Scientist: The target is a polysaccharide biosynthesis domain-containing protein from Neoptera: MKILCSVDPKHLKLTPHDDLIYKSFREVFPNLSIAKLNEDEMKSPEGKNKWRPFCEQFKDIIEDYSMGTLLRADCTDEYSEQNSILATRIQFYAIELARNREGLNDLIRQKFKPKKLTKNS

The starting design is a nanobody: QVQLAESGGGLVQAGGSLRLSCAASGRTSSILNMGWFRQAPGKERDFVAGIIVRVGATYYADSVKGRFTITRDNYKNTLYLQMDSLKPEDTAVYYCKGLDVRGSDGYVIDVWGQGTLVTVSS

This is the structural model for those sequences.
């Protein structure tokens, strides 16, 4: 298997609907800072009231949209107990697509690319 | 509340075309998505095509991609489904759906039309 590569994060596909997810995300959250996420803001009543309608738009589009998954809070570091937020899968896709397309994951991929095994959860 | 009313169904021969319409009325500014679903006899209701209203982005089931086109007229609050190259397998009741934001707490509900029958004969 030759998956190793040096794939540019801006071109990684996460779903068949990545463009739709990214466009919708930045329309709803044009200025949300995604390099370091604030879990308390995301999980606050105000945050949930904004995230809920966004996420529900994908109920008929992304089969696993509401499943729980882990999302790095700081995109410059690997997953760890201190750098993980429990989120829905559509939140993960939206934020990671935006991180990839906006160049925020470029540094971490260069740091960890060939020298290390991925860290297990 | 939002109400949806479909029209344009009918009988058509394979290879033919139909255009379905879905007029939205009431408080339509709260609609996030609109889409078309269909239900053949004895089957579950399946997704056909949708549009995210605010960005105008469209998405399609694989079985209709390239043959069906969804559009929306923002001024008339009317959703259309242009169905070309129809096959007998497209025979179904077609339903318009809106995803509507209910109140200030961000909860959403599905709003459905009554359906319109499309029959494609061989």

How does it sit?

Colleague: All structures and binding effects here are predictions, not measurements. Numbering is sequential along each chain, not an antibody scheme.

The site is mostly helical. The binder's CDR2 loop covers target Leu20, Phe58 and Ile61 and reaches Lys23 and Glu27. CDR1 meets target Pro53 and Gln57, while CDR3 runs from target Arg52 to salt bridges with Lys59 and Asp60.

Scientist: With that binder as the template, what does Tyr59 to Met do?

Colleague: It is predicted to weaken binding greatly. Tyr59, in CDR2, rests against target Leu20 and Ile61, and with Met the binder has no reliable placement. A flexible chain may be a poor substitute for a flat ring there.

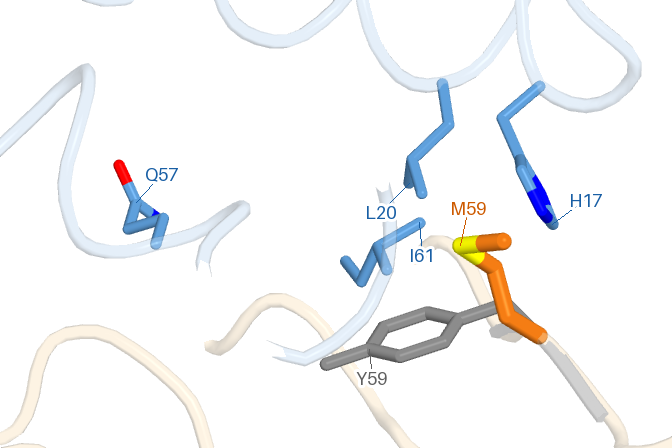
Tyr59 to Met overlaid on the template's pose, with the old side chain gray, the new one orange, and target His17, Leu20, Gln57 and Ile61 blue. Here and below, any dashes link polar atoms that lie close in one sampled model; only those that persist from model to model count as bonds in the text.

Scientist: What about Tyr59 to Phe with Gly106 to Asn?

Colleague: Computed binding goes down. Phe keeps target Leu20 and Ile61 and adds His17. In CDR3, where Gly only grazes the surface, Asn hydrogen-bonds to the target's Asn49 backbone and meets Pro53. However, binder Asn33 loses some of its hold on target Gln57. That may outweigh the gains, though neither edit can be blamed alone.

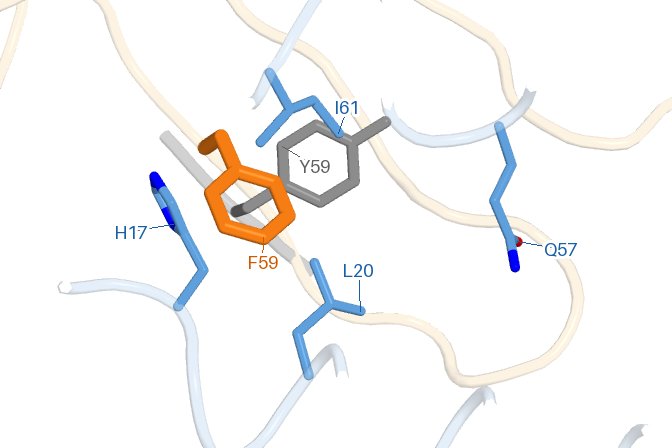
Tyr59 to Phe beside target His17, Leu20, Gln57 and Ile61.

Scientist: And Leu32 to Tyr with Asp105 to Ser?

Colleague: That design is far less likely to bind, by the model. In the template, CDR1's Leu32 lies against target Pro53 and Gln57, and CDR3's Asp105 bonds through its backbone to target Arg52. The variant finds no convincing fit. Ser retains that backbone, so crowding by Tyr is plausible but unproven.

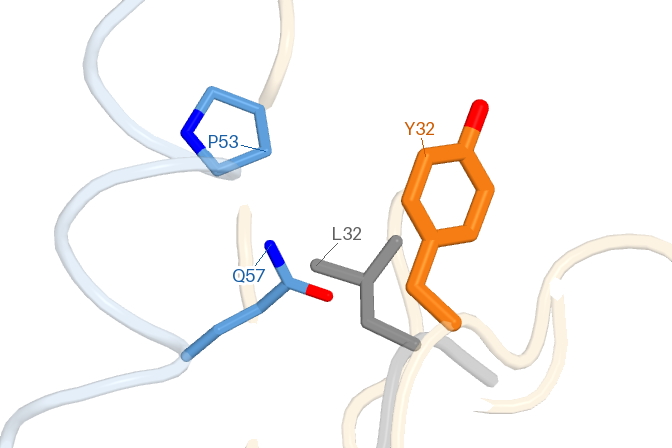
Leu32 to Tyr beside target Pro53 and Gln57.

Scientist: How does Tyr59 to Ser fare?

Colleague: It is expected to hurt badly. The binder's position becomes uncertain, probably because Ser is too short and polar to cover target Leu20 and Ile61 as the ring does.

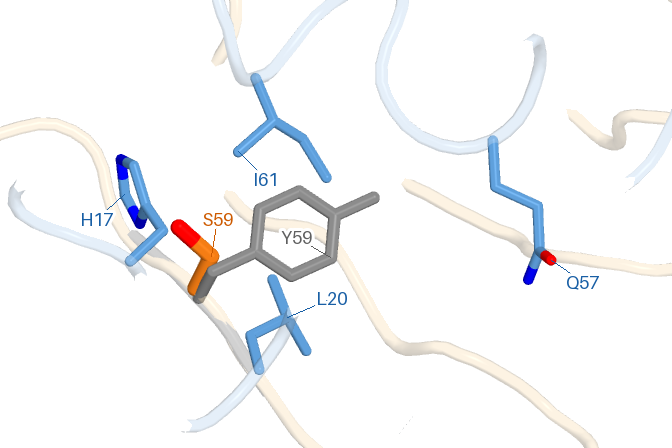
Tyr59 to Ser on the template's pose, with target His17, Leu20, Gln57 and Ile61.

Scientist: Asn33 to Asp, together with Val55 to Asn?

Colleague: The modelled interface deteriorates sharply. Asn33 in CDR1 hydrogen-bonds to target Gln57, including its backbone, and Val55 in CDR2 touches target Lys23 and Glu27. No dependable arrangement remains. Asp lacks Asn's side-chain hydrogen-bond donor, and Asn at 55 replaces a nonpolar surface, so either could matter.

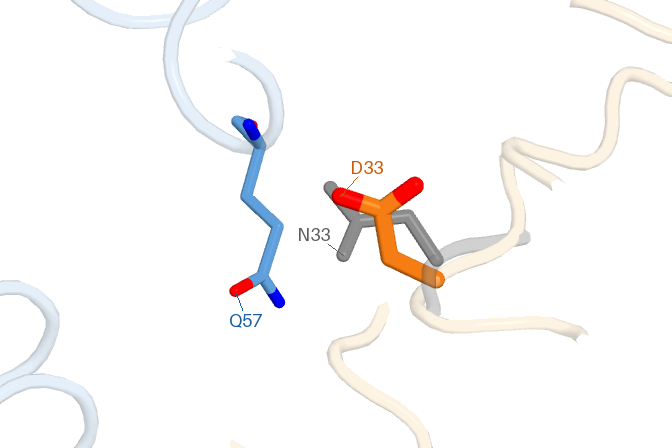
Asn33 to Asp on the template's pose, with target Gln57.

Scientist: What happens with Ala57 to Met?

Colleague: It is predicted to strengthen binding. This CDR2 Ala hardly reaches target Leu20, whereas Met lies along Asp19, Leu20 and Lys23. The longer chain seems to fill unused space, outweighing a lost hydrogen bond from binder Asn33 to target Gln57. This design becomes the template.

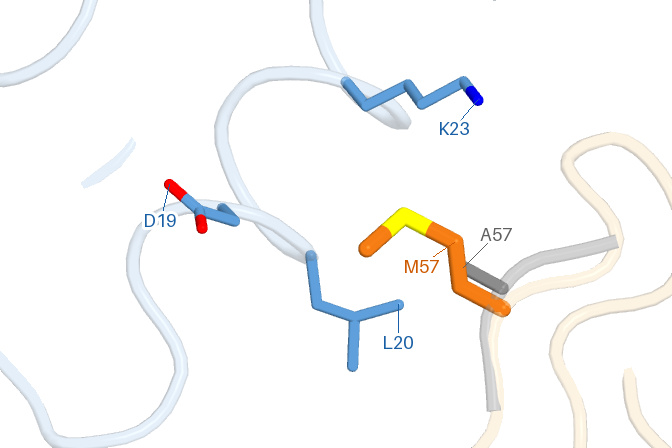
Ala57 to Met beside target Asp19, Leu20 and Lys23.

Scientist: What about Leu99 to Phe with Tyr107 to Arg?

Colleague: Computed binding drops steeply. In CDR3, Leu99 contacts target Glu56 and Gln57, and Tyr107 leans on target Arg52. The variant cannot be placed with confidence. Phe may be too bulky, or the new Arg may repel Arg52.

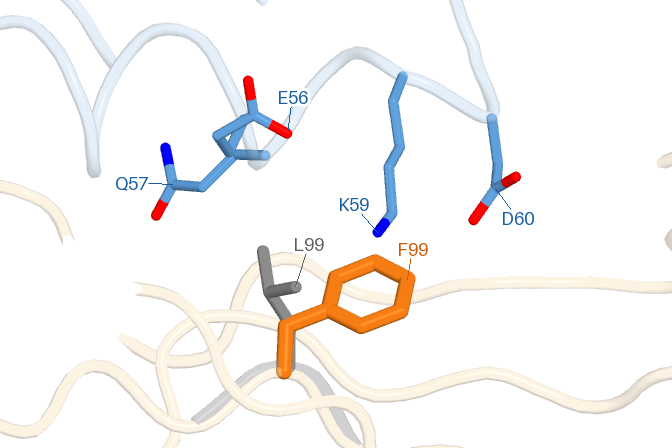
Leu99 to Phe on the template's pose, with target Glu56, Gln57, Lys59 and Asp60.

Scientist: And Leu99 to Phe with Asp110 to Val?

Colleague: This is also expected to hurt greatly, and the pose is unresolved. Val cannot make Asp110's salt bridge from CDR3 to target Lys59. Phe99 is suspect because both designs share it, but it never appears alone.

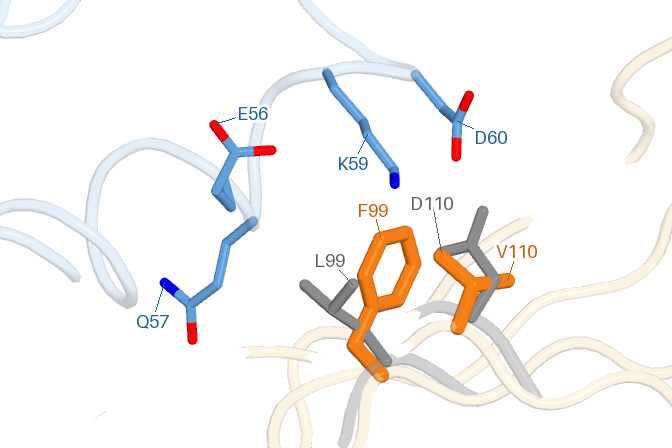
Leu99 to Phe and Asp110 to Val on the template's pose, with target Glu56, Gln57, Lys59 and Asp60.

Scientist: Arg54 to Gln with Tyr59 to Leu?

Colleague: By the model, binding is much less likely. The template's Arg54, in CDR2, forms a salt bridge with target Glu27 and bonds to its backbone. Gln removes the charge, while Leu removes the ring over target Leu20 and Ile61. Either loss could explain why no trustworthy pose emerges.

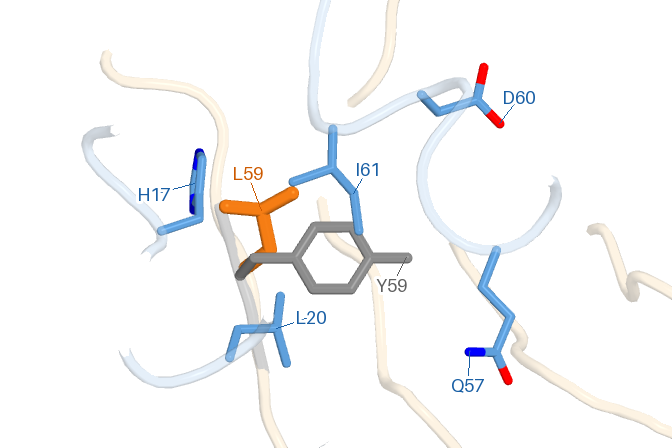
Tyr59 to Leu on the template's pose, with target His17, Leu20, Gln57, Asp60 and Ile61.

Scientist: What does Asp105 to Gly do?

Colleague: Computed binding is essentially unchanged. Gly keeps the backbone hydrogen bond to target Arg52, suggesting that the Asp side chain contributes little. Binder Asn33 regains its bond to target Gln57, but the template stays as it is.

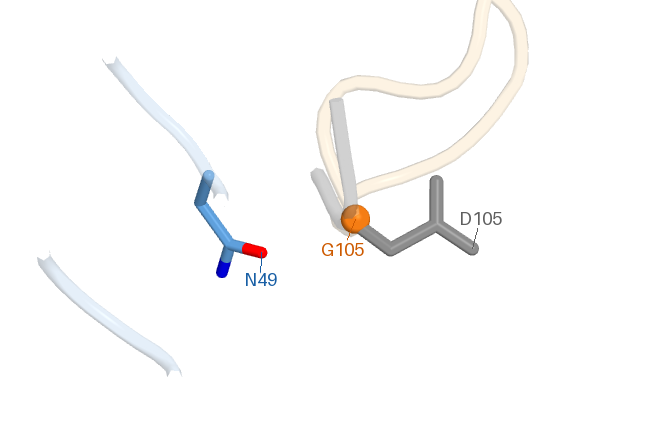
Asp105 to Gly near target Asn49.

Scientist: How about Val55 to Ile with Val108 to Thr?

Colleague: The modelled interface improves. Val55 touches only target Glu27 in this template, while the larger Ile also reaches Lys23 and Ser24. In CDR3, Thr resembles Val in shape and keeps target Pro53 and Glu56. Binder Phe47 now meets target Ile61, and binder Ser104's backbone bonds to target Asn49. The edits' contributions cannot be separated, and both enter the template.

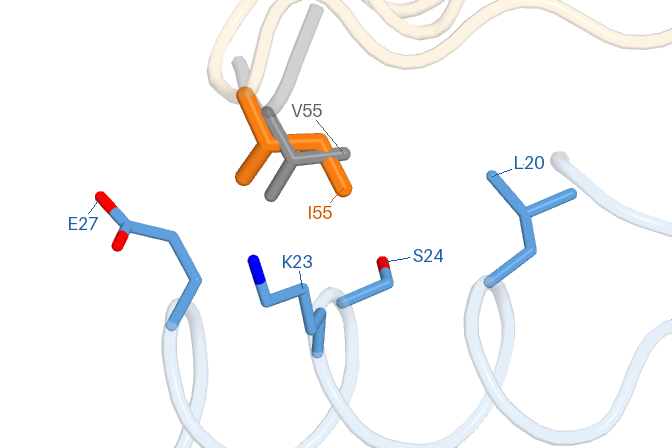
Val55 to Ile beside target Leu20, Lys23, Ser24 and Glu27.

Scientist: And Ile52 to Phe with Arg54 to Lys?

Colleague: Computed binding goes up. Ile52 in CDR2 contacts target Leu20 and Phe58, and Phe extends that to Ser24, Gln57 and Ile61, although binder Phe47 loses touch with Ile61. Lys preserves the salt bridge to target Glu27. Fuller packing is a likely reason, but the gain belongs to the pair, and both carry forward.

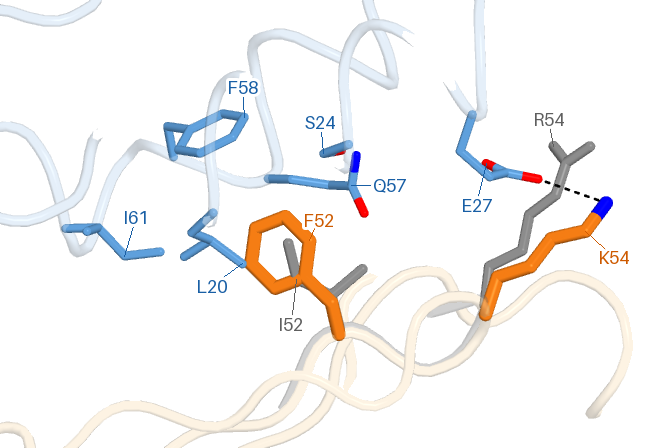
Ile52 to Phe and Arg54 to Lys among target Leu20, Ser24, Glu27, Gln57, Phe58 and Ile61.

Scientist: Asn33 to Ile with Ile55 to Lys?

Colleague: They are predicted to weaken binding severely, leaving no credible placement. Ile cannot reproduce Asn33's hydrogen bond to the target's Gln57 backbone. Lys might pair with target Glu27, but it also puts positive charge near target Lys23, where Ile55 supplies nonpolar contact.

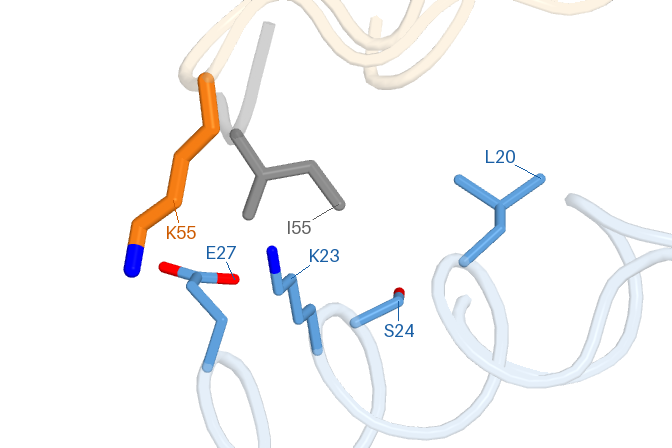
Ile55 to Lys on the template's pose, with target Leu20, Lys23, Ser24 and Glu27.

Scientist: What about Phe52 to Tyr with Thr108 to His?

Colleague: The model makes this design far less likely to bind, with no settled orientation. Tyr may bury a hydroxyl among target Leu20, Phe58 and Ile61, or His may crowd target Pro53 and Glu56, where compact Thr fits.

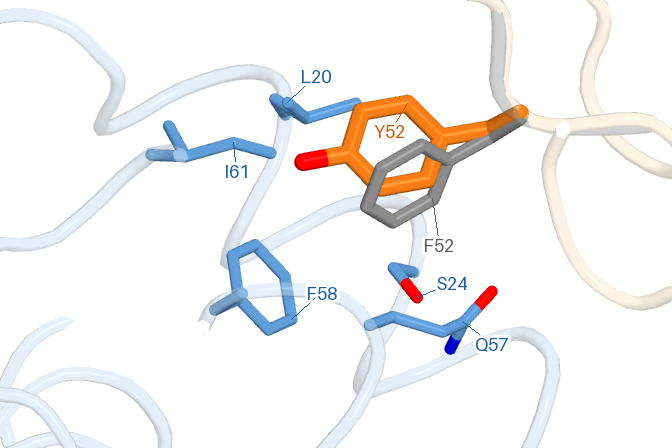
Phe52 to Tyr on the template's pose, with target Leu20, Ser24, Gln57, Phe58 and Ile61.

Scientist: Leu32 to Thr with Phe52 to Trp?

Colleague: Computed binding falls a long way. Thr loses Leu's contact with target Pro53 and only skims Gln57. Trp keeps most of Phe's neighbours but loses target Ser24. Despite some new contacts elsewhere, binder Asn33 releases the target's Gln57 backbone and binder Tyr59 leaves target Leu20. The size changes may shift how the loops sit.

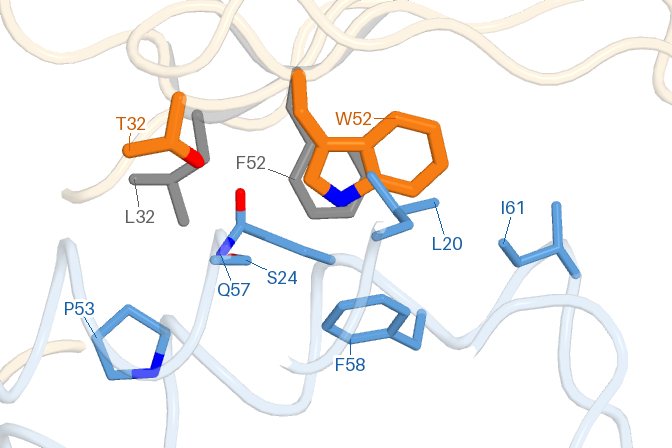
Phe52 to Trp and Leu32 to Thr among target Leu20, Ser24, Pro53, Gln57, Phe58 and Ile61.

Scientist: And Phe52 to Leu with Tyr59 to His?

Colleague: The modelled interface deteriorates greatly. Of Phe52's partners, Leu retains only target Leu20. His still touches target Leu20 and Ile61, but is smaller and more polar than Tyr. Both may leave this hydrophobic patch poorly covered.

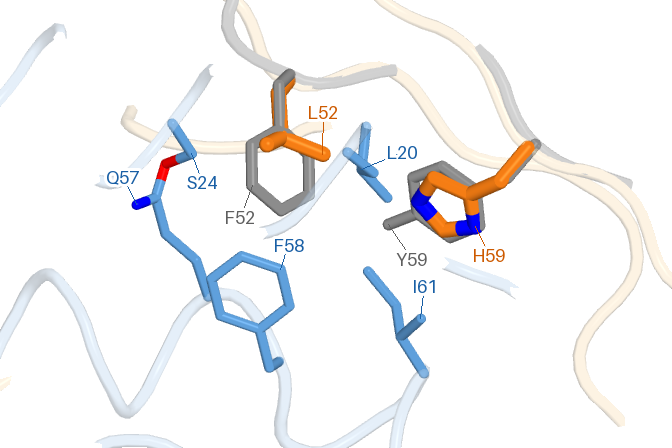
Phe52 to Leu and Tyr59 to His among target Leu20, Ser24, Gln57, Phe58 and Ile61.

Scientist: Which design comes out best overall?

Colleague: The one combining Ala57 to Met, Val55 to Ile, Val108 to Thr, Ile52 to Phe and Arg54 to Lys. Its computed binding is far better than the starting design's, and its interface is confidently predicted.

Its sequence is: QVQLAESGGGLVQAGGSLRLSCAASGRTSSILNMGWFRQAPGKERDFVAGIFVKIGMTYYADSVKGRFTITRDNYKNTLYLQMDSLKPEDTAVYYCKGLDVRGSDGYTIDVWGQGTLVTVSS

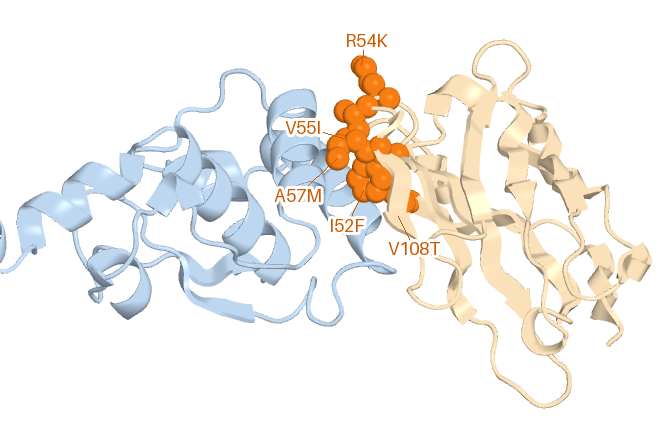
The final complex, with the target pale blue, the binder pale orange and side chains differing from the start as orange spheres.

Scientist: So what does this target want from a binder?

Colleague: The predictions favor a CDR2 that thoroughly covers target Leu20, Phe58 and Ile61, using Phe at 52 and Tyr at 59. Nonpolar Met57 and Ile55 extend the binder's coverage along the helix bearing target Lys23, and a positive residue at 54 pairs with target Glu27.

Elsewhere, they favor keeping binder Leu32, Asn33 and Leu99 around target Gln57, Tyr107 against target Arg52, a compact side chain at 108, and Asp110 opposite target Lys59. Binder position 105 works through its backbone and tolerates Gly.

They argue most directly against replacing the ring at 59. Paired edits also caution against Leu, Tyr or Trp at 52, polar or charged residues at 55, extra bulk at 32, 99 or 108, and giving up the hydrogen bond at 33 or the salt bridges at 54 and 110.